# Designing a nanobody against an EthD domain protein

The target, an EthD domain-containing protein from Actinomycetota, poses a problem of mixed chemistry. Its helices set greasy methionines among acidic and polar side chains, beside hydrophobic strand residues. A binder must cover the nonpolar surface without stranding the polar groups.

Every structure and binding effect here comes from computation, not measurement.

Target sequence: MFKAVVLWERAPDADWYARHTELCKQVPGVTFRAGRILGSPAGKPDREQYAEFEFADRESFDRGMSSMEMGAAVEDGQTQGIPFHVYFVEVA

Starting nanobody: QVQLQESGGGLVQPGGSLRLSCAASGRTISKYTVSWFRQAPGKEREFVATAYGKLGFVFYADSVQGRFTVSRDNAKNTVYLQMNSLKPEDTAVYYCAILYLLSPTEYYYYWGQGTQVTVSS

Predicted complex (target, then binder):
Amino acid sequence: MFKAVVLWERAPDADWYARHTELCKQVPGVTFRAGRILGSPAGKPDREQYAEFEFADRESFDRGMSSMEMGAAVEDGQTQGIPFHVYFVEVA
Amino acid sequence: QVQLQESGGGLVQPGGSLRLSCAASGRTISKYTVSWFRQAPGKEREFVATAYGKLGFVFYADSVQGRFTVSRDNAKNTVYLQMNSLKPEDTAVYYCAILYLLSPTEYYYYWGQGTQVTVSS
């Protein structure tokens, strides 16, 4: 199982994020999930919104990550002026 | 209207290097997603690499990972594909494409004309 994990430094506007999520769900082969970060044992978290693009295997991950839809989702996310950070994960 | 022109293709021996350029005119490309694709004779066009928007990372196809590098020069409105350790399997016409996002639900690639890369002894 492979994921692109997205951590936003601040939570985007809820109405905008709901529309943004519709783009994210169009990525081929994806199971997309998102949620608000509730906190951290270290104190106030420096990330407030979580998202993940989950793919069943390496082939579907490569296809999803190379898709036009993924590019569109990234560009749409950039319109909000909120930094977000992307991590690629192989789940053991 | 954006116009894309690839250049830098040619004939090279196995193990050699080439640098492809994708020069854009008509629009700045500094914040847009730019992708490289290639098409070998008798095959479907395949993905090579994508530089997403303003993000500082590039996603590469497995077949080119570690050998190819994408970079941008926003001052020149140009994206580069540095190709090292070239193999005969890399022989193809290479295309750059820019993603146009008109709305959250309306987007498409705008394609360049392509440049031929031939890897042969």
């Amino acid at each position: 199982m492979f994921k692109a994990v997205v951590l936003w430094e601040r939570a985007p506007d809820a109405d905008w994020y709901a529309r943004h999520t519709e783009l994210c769900k169009q990525v081929p082969g994806v199971t997309f999930r998102a949620g608000r970060i509730l906190g951290s044992p270290a104190g106030k978290p420096d990330r407030e919104q979580y998202a993940e693009f989950e793919f069943a295997d390496r082939e579907s991950f490569d296809r999803g990550m190379s898709s036009m839809e993924m590019g569109a989702a990234v560009e749409d996310g950039q319109t909000q002026g909120i930094p977000f950070h992307v991590y690629f994960v192989e789940v053991a | 209207q954006v116009q894309l022109q690839e250049s830098g293709g040619g004939l090279v021996q196995p193990g050699g290097s080439l640098r492809l350029s994708c020069a854009a005119s008509g629009r700045t490309i500094s914040k847009y997603t730019v992708s490289w694709f290639r098409q070998a004779p008798g095959k479907e066009r395949e993905f090579v690499a994508t530089a997403y928007g303003k993000l500082g990372f590039v996603f590469y196809a497995d077949s080119v990972q570690g050998r190819f590098t994408v970079s941008r020069d926003n001052a020149k409105n140009t994206v580069y594909l540095q190709m090292n350790s070239l193999k005969p399997e890399d022989t193809a016409v290479y295309y750059c494409a820019i993603l146009y996002l008109l709305s959250p639900t309306e987007y498409y690639y705008y394609w360049g004309q392509g440049t031929q890369v031939t890897v042969s002894s």

Numbering runs sequentially along each chain, not by an antibody scheme. Mutations are always in the binder, and each candidate is built on and compared with the incumbent, the best design so far.

## Candidate 1

Does Y52V leave predicted binding intact?

Prediction: No, it severely impairs binding. In CDR2, Y52 packs against target M65, M70, G71 and V74 and hydrogen-bonds to the M65 backbone. The valine variant cannot be placed reliably, probably because it lacks both the ring's reach and the hydroxyl.

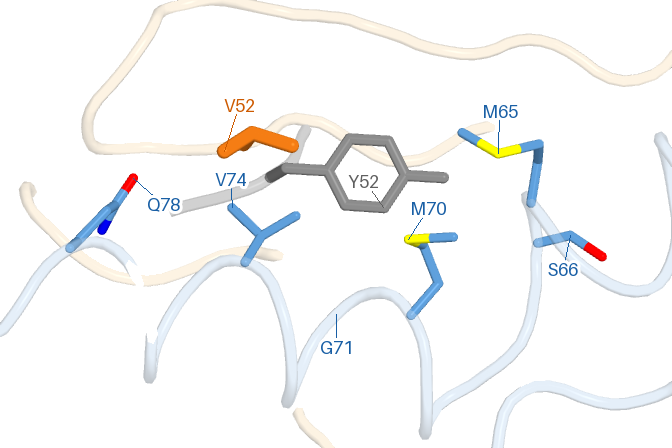
Y52V near target M65, M70, G71 and V74, with the old side chain gray, the new one orange and target residues blue. Dashes in these pictures mark polar contacts in a single prediction; the text goes by what most predictions agree on, which may be fewer bonds.

## Candidate 2

Is Y109F expected to be affinity-enhancing or affinity-reducing?

Prediction: Expected to be reducing. CDR3's Y109 rests on target M68, and the variant's pose is uncertain. Only a hydroxyl is removed, which suggests it matters, though the contacts do not show why.

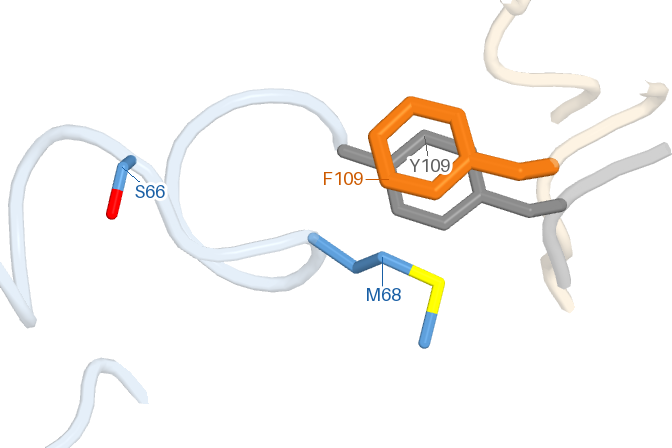
Y109F beside target S66 and M68.

## Candidate 3

True or false: Y32K+Y52N+Y107M+Y109V makes the nanobody a weaker binder in the model.

Prediction: True, it becomes much weaker, with no dependable pose. CDR1's Y32 only grazes target E75, but CDR3's Y107 covers target L23, M68, E69 and A72. Losing that ring along with Y52 and Y109 plausibly removes too much packing.

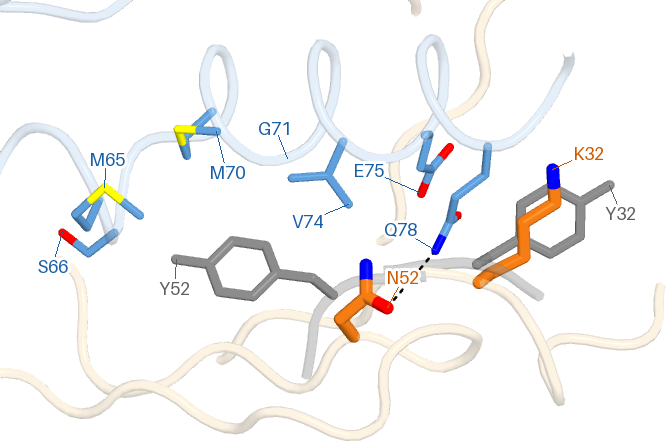
Y52N and Y32K with target M65, M70, V74 and E75.

## Candidate 4

Is it true that G53V would leave predicted binding unaffected?

Prediction: No, binding would drop. CDR2's G53 brushes target Q78, whereas V53 gains a backbone hydrogen bond to it. That gain does not explain the drop; perhaps the loop needs glycine's conformational freedom.

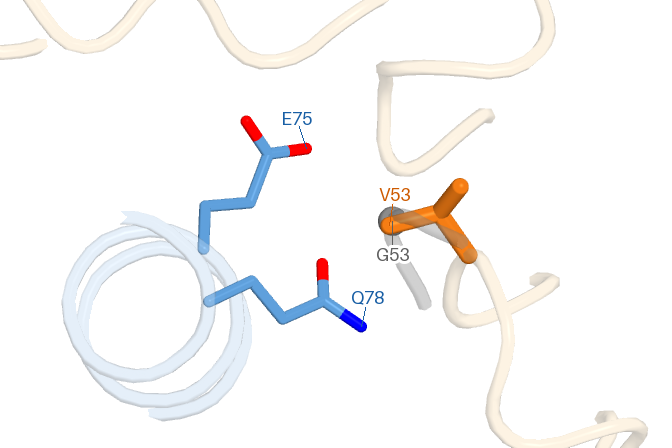
G53V beside target E75 and Q78.

## Candidate 5

Does K54T+L99N+Y109M outperform the incumbent in predicted binding?

Prediction: No, it underperforms, and its placement is unresolved. In the incumbent, CDR2's K54 makes a backbone hydrogen bond to target Q78, and CDR3's L99 lies on target M68, G71 and A72. Polar asparagine may suit that nonpolar patch poorly, but Y109 also loses its ring, so blame cannot be assigned.

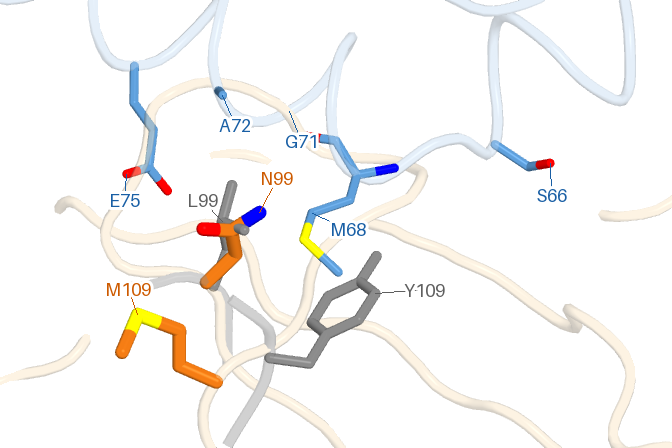
L99N and Y109M near target M68, G71 and A72.

## Candidate 6

Does Y52M+L55M+L99N leave modelled binding intact?

Prediction: No, it greatly impairs binding, and no convincing complex emerges. CDR2's L55 packs against target V74 and F84, a role methionine might fill. Likelier liabilities are the polar N99 and the loss of Y52's ring and hydrogen bond, though neither is isolated here.

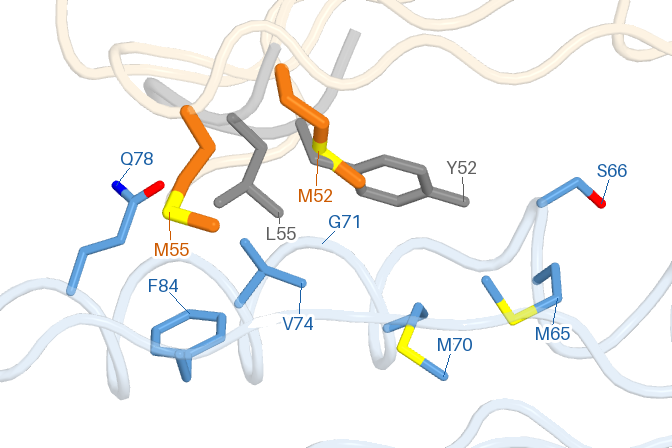
Y52M and L55M with target M65, V74 and F84.

## Candidate 7

Is F59S expected to raise or lower affinity?

Prediction: Expected to lower it sharply. CDR2's F59 spans target helix residues F61, D62 and M65 and strand residue F88. Small, polar serine probably leaves this largely hydrophobic surface uncovered, and the variant has no trustworthy pose.

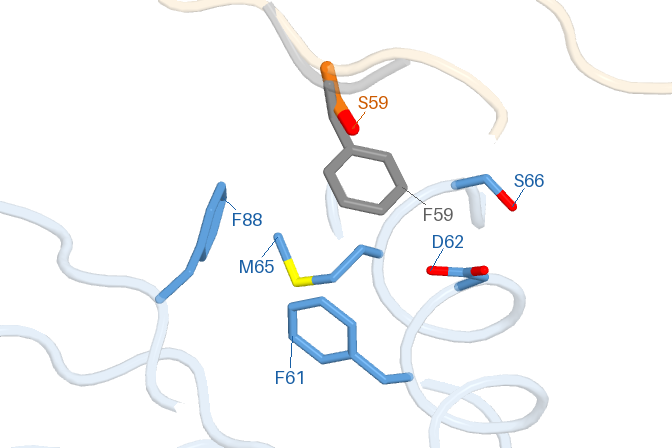
F59S among target F61, D62, M65 and F88.

## Candidate 8

True or false: G53Y+F59L+Y107M weakens predicted binding.

Prediction: True, it becomes far weaker, and the docking is uncertain. Leucine and methionine stay hydrophobic but may not match the broad rings against target F61 and M68. Tyrosine could also crowd the loop near target Q78.

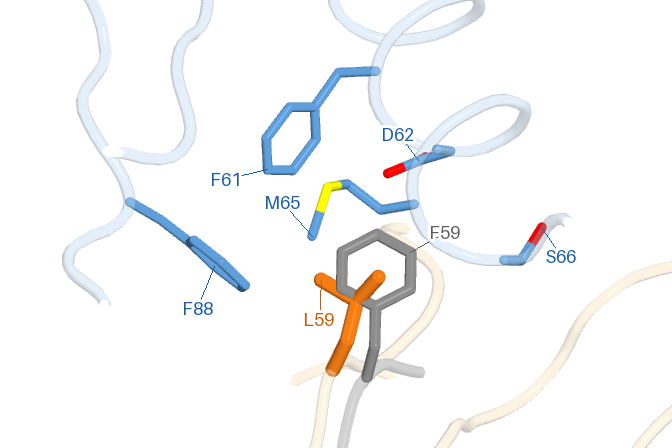
F59L facing target F61, M65 and F88.

## Candidate 9

Would Y32S+K54R+F57M+V58T leave modelled binding unaffected?

Prediction: No, binding would rise, and this becomes the incumbent. R54 keeps the backbone hydrogen bond to target Q78, adds one to that residue's backbone and packs against it. In CDR2, M57 covers target V86 and F88 as phenylalanine did, while T58 newly brushes F88. S32, like Y32, skims target E75. Arginine's extra grip is a plausible contributor, but it is not tested alone.

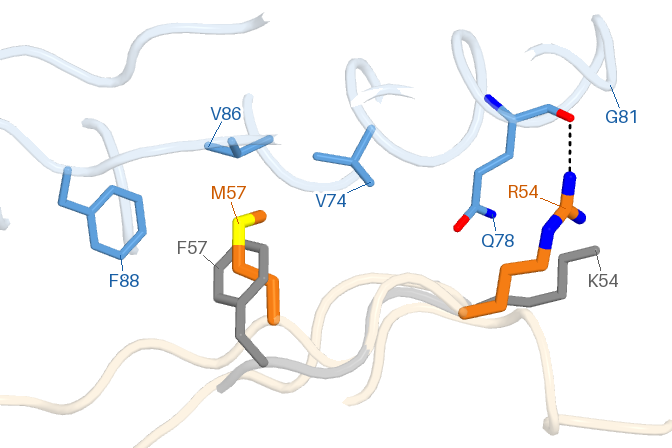
F57M and K54R with target Q78, V86 and F88.

## Candidate 10

Does T33I+G53D+F59L+L99F outperform the incumbent in the model?

Prediction: No, it underperforms badly, without a credible pose. CDR1's T33 packs on target G71 and makes a backbone hydrogen bond to target E75, an acid that isoleucine may suit poorly. D53 brings negative charge nearby, F59's ring is gone, and F99 may overfill leucine's place; any could contribute.

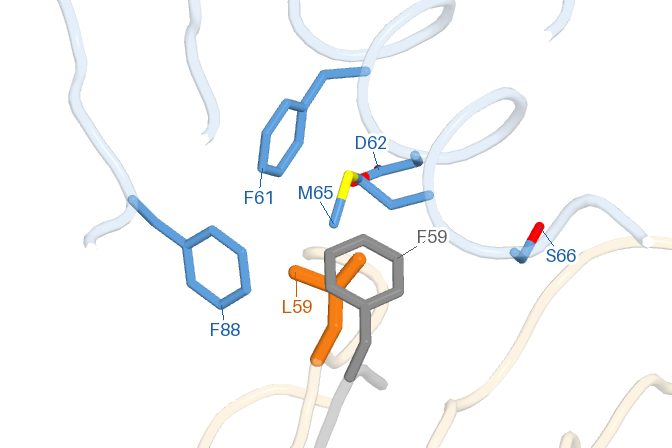
F59L against target F61, D62, M65 and F88.

## Candidate 11

Does Y100R+L101I+T105G, all in CDR3, leave predicted binding intact?

Prediction: Yes, and it improves it greatly, making this the incumbent. L101 lies against target E75 and D76, whereas I101 packs on target A72, arguably a better partner for a hydrocarbon. G105 newly grazes target Q26, and position 100 has no persistent contact before or after. Elsewhere, M57 replaces L55 on target F84, and Y107 leaves target L23. These shifts do not fully explain so large a gain.

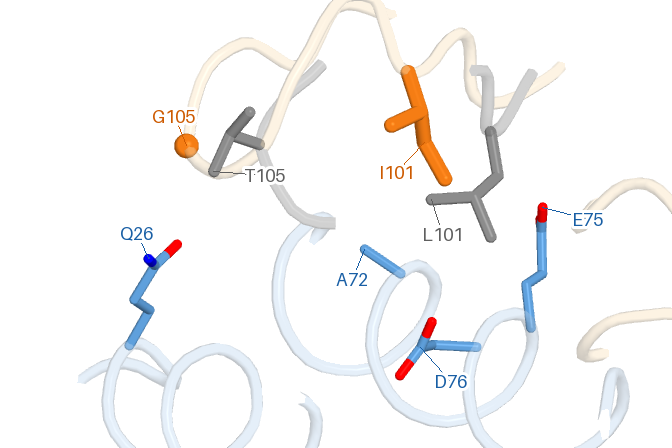
L101I and T105G with target Q26, A72, E75 and D76.

## Candidate 12

Is R54I+F59V+Y107F expected to enhance or reduce affinity?

Prediction: Expected to reduce it substantially, leaving the pose in doubt. Isoleucine cannot offer arginine's side-chain hydrogen bonding at target Q78, valine shrinks the cover over target F61 and F88, and Y107 loses its hydroxyl near target E69. Their separate costs are unknown.

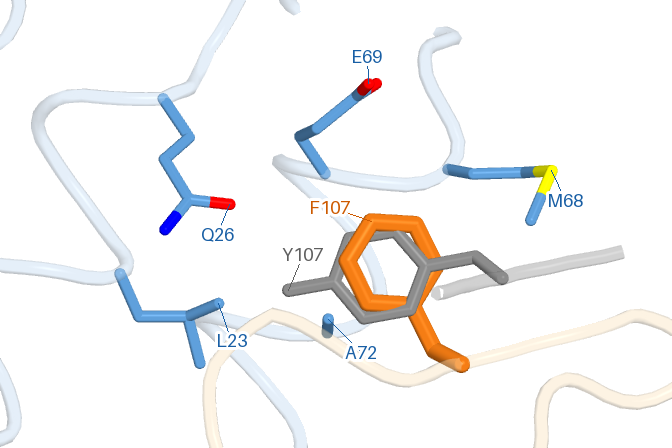
Y107F near target M68, E69 and A72.

## Candidate 13

True or false: L102R makes the nanobody a weaker binder in the model.

Prediction: False; its binding barely shifts, and the incumbent stays. Neither side chain at this CDR3 position keeps contact with the target, which probably explains why added charge is tolerated.

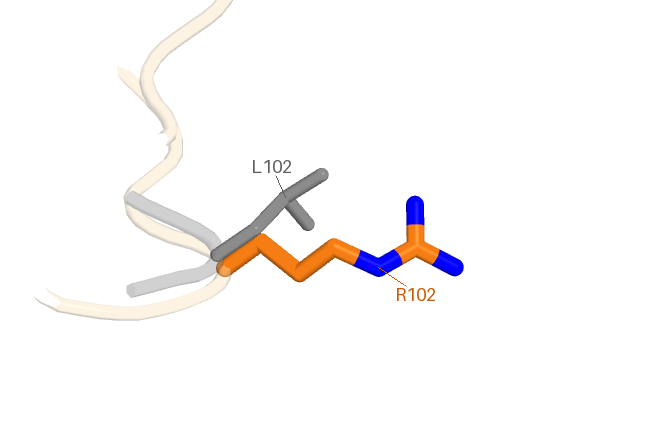
L102R, with no target residue close enough to draw.

## Candidate 14

Is it true that L99K+Y107H+Y109V would leave predicted binding unaffected?

Prediction: No, binding would drop steeply, and no reliable pose is found. All three original residues pack on target M68. A charged lysine, a more polar ring and a short valine probably dismantle that hydrophobic cluster together.

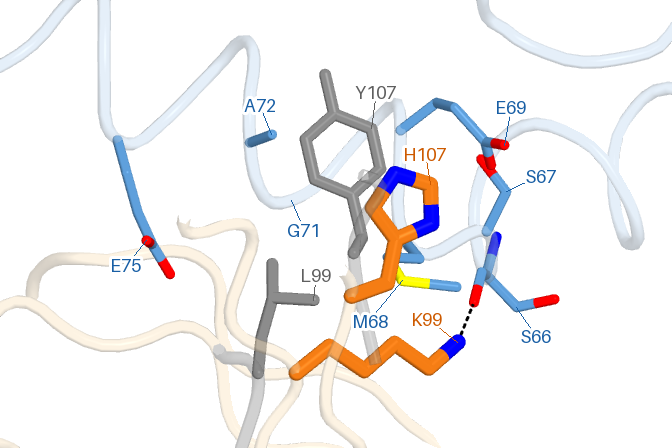
L99K and Y107H around target M68, E69, G71 and A72.

## Candidate 15

Does Y52D+M57Q+T58F+P104A beat the incumbent in predicted binding?

Prediction: No, it falls far short and cannot be docked with confidence. T58 and CDR3's P104 only skim target F88 and L23, respectively. More suspect are aspartate replacing the ring on target M65 and glutamine replacing methionine on target F84 and V86, both polar groups on greasy surfaces.

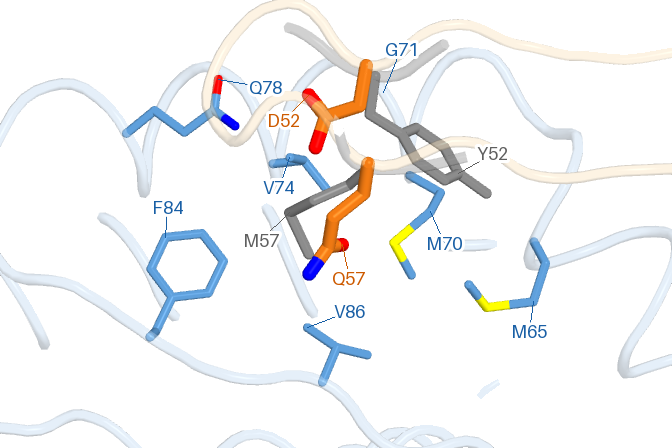
Y52D and M57Q with target M65, V74, F84 and V86.

## Candidate 16

Does S32Y+T33S+I101Y+L102T leave modelled binding intact?

Prediction: No, it impairs binding heavily. S33 preserves threonine's hydrogen bonds to target E75, while positions 32 and 102 remain peripheral. Y101 keeps the packing on target A72, extends it to E75 and D76, and hydrogen-bonds to D76. However, R54 loses its backbone hydrogen bond to target Q78. The contacts hardly account for a drop this size.

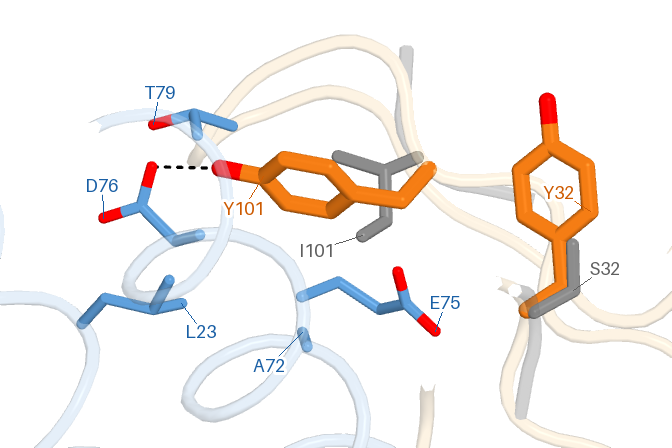
I101Y and S32Y near target A72, E75 and D76.

## Candidate 17

Is Y108N expected to be affinity-enhancing or affinity-reducing?

Prediction: Expected to be enhancing, so it becomes the incumbent. Both tyrosine and asparagine at this CDR3 position make only glancing contact with target M68. The contacts leave the gain unexplained; an effect on loop shape is possible.

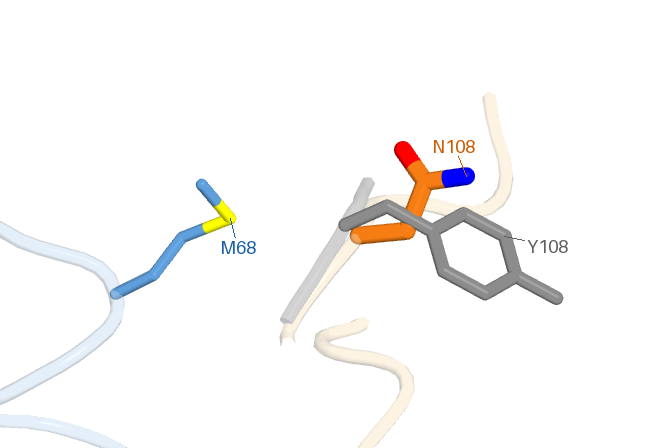
Y108N beside target M68.

## Candidate 18

True or false: M57L+F59I+Y109M weakens predicted binding.

Prediction: True, it becomes much weaker, with an ill-defined pose. In the incumbent, M57 reaches target V74, F84 and V86, which branched leucine may fit less well. Rings also disappear at 59 and 109, where even single mutations are predicted to hurt.

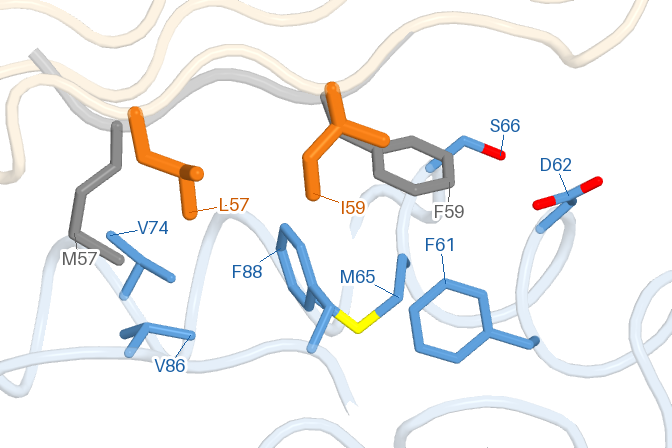
F59I and M57L with target F61, M65, V74 and V86.

## What the predictions favor

Candidate 17 is the best overall, carrying Y32S+K54R+F57M+V58T+Y100R+L101I+T105G+Y108N. It is predicted to bind far better than the starting design, with a confidently modelled interface.

Final nanobody: QVQLQESGGGLVQPGGSLRLSCAASGRTISKSTVSWFRQAPGKEREFVATAYGRLGMTFYADSVQGRFTVSRDNAKNTVYLQMNSLKPEDTAVYYCAILRILSPGEYNYYWGQGTQVTVSS

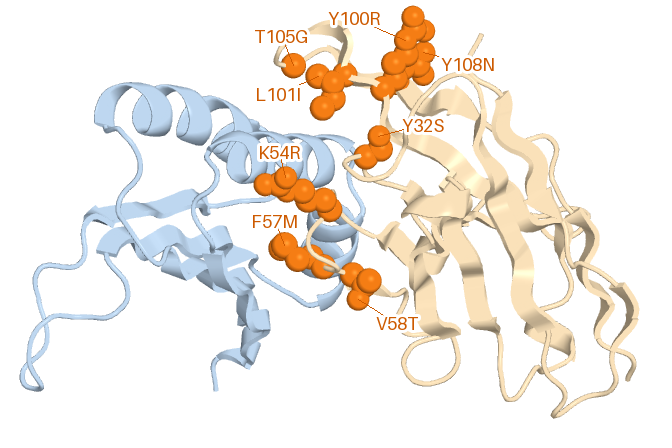
The final complex, with the target pale blue, the binder pale orange and side chains that differ from the start as orange spheres.

The predictions favor an aromatic core: binder Y52 for packing and hydrogen bonding at target M65, F59 across target F61 and F88, and Y109 on target M68. Single mutations support each. Evidence from combined mutations also favors Y107 and hydrophobic L99 around target M68 and A72, I101 on A72, and flexible M57 on target V74, F84 and V86.

At the polar edge, the favored design uses T33's hydroxyl at target E75 and R54's hydrogen bonds at target Q78. In the framework, F47 packs on target S66 and binder D62 forms a salt bridge with target R58, though neither is varied. Position 102 tolerates arginine, and 108 prefers asparagine to tyrosine.

The predictions argue against shrinking the core rings, removing Y109's hydroxyl, putting polar groups on the hydrophobic patches, or enlarging G53. An added hydrogen bond does not by itself guarantee better predicted binding.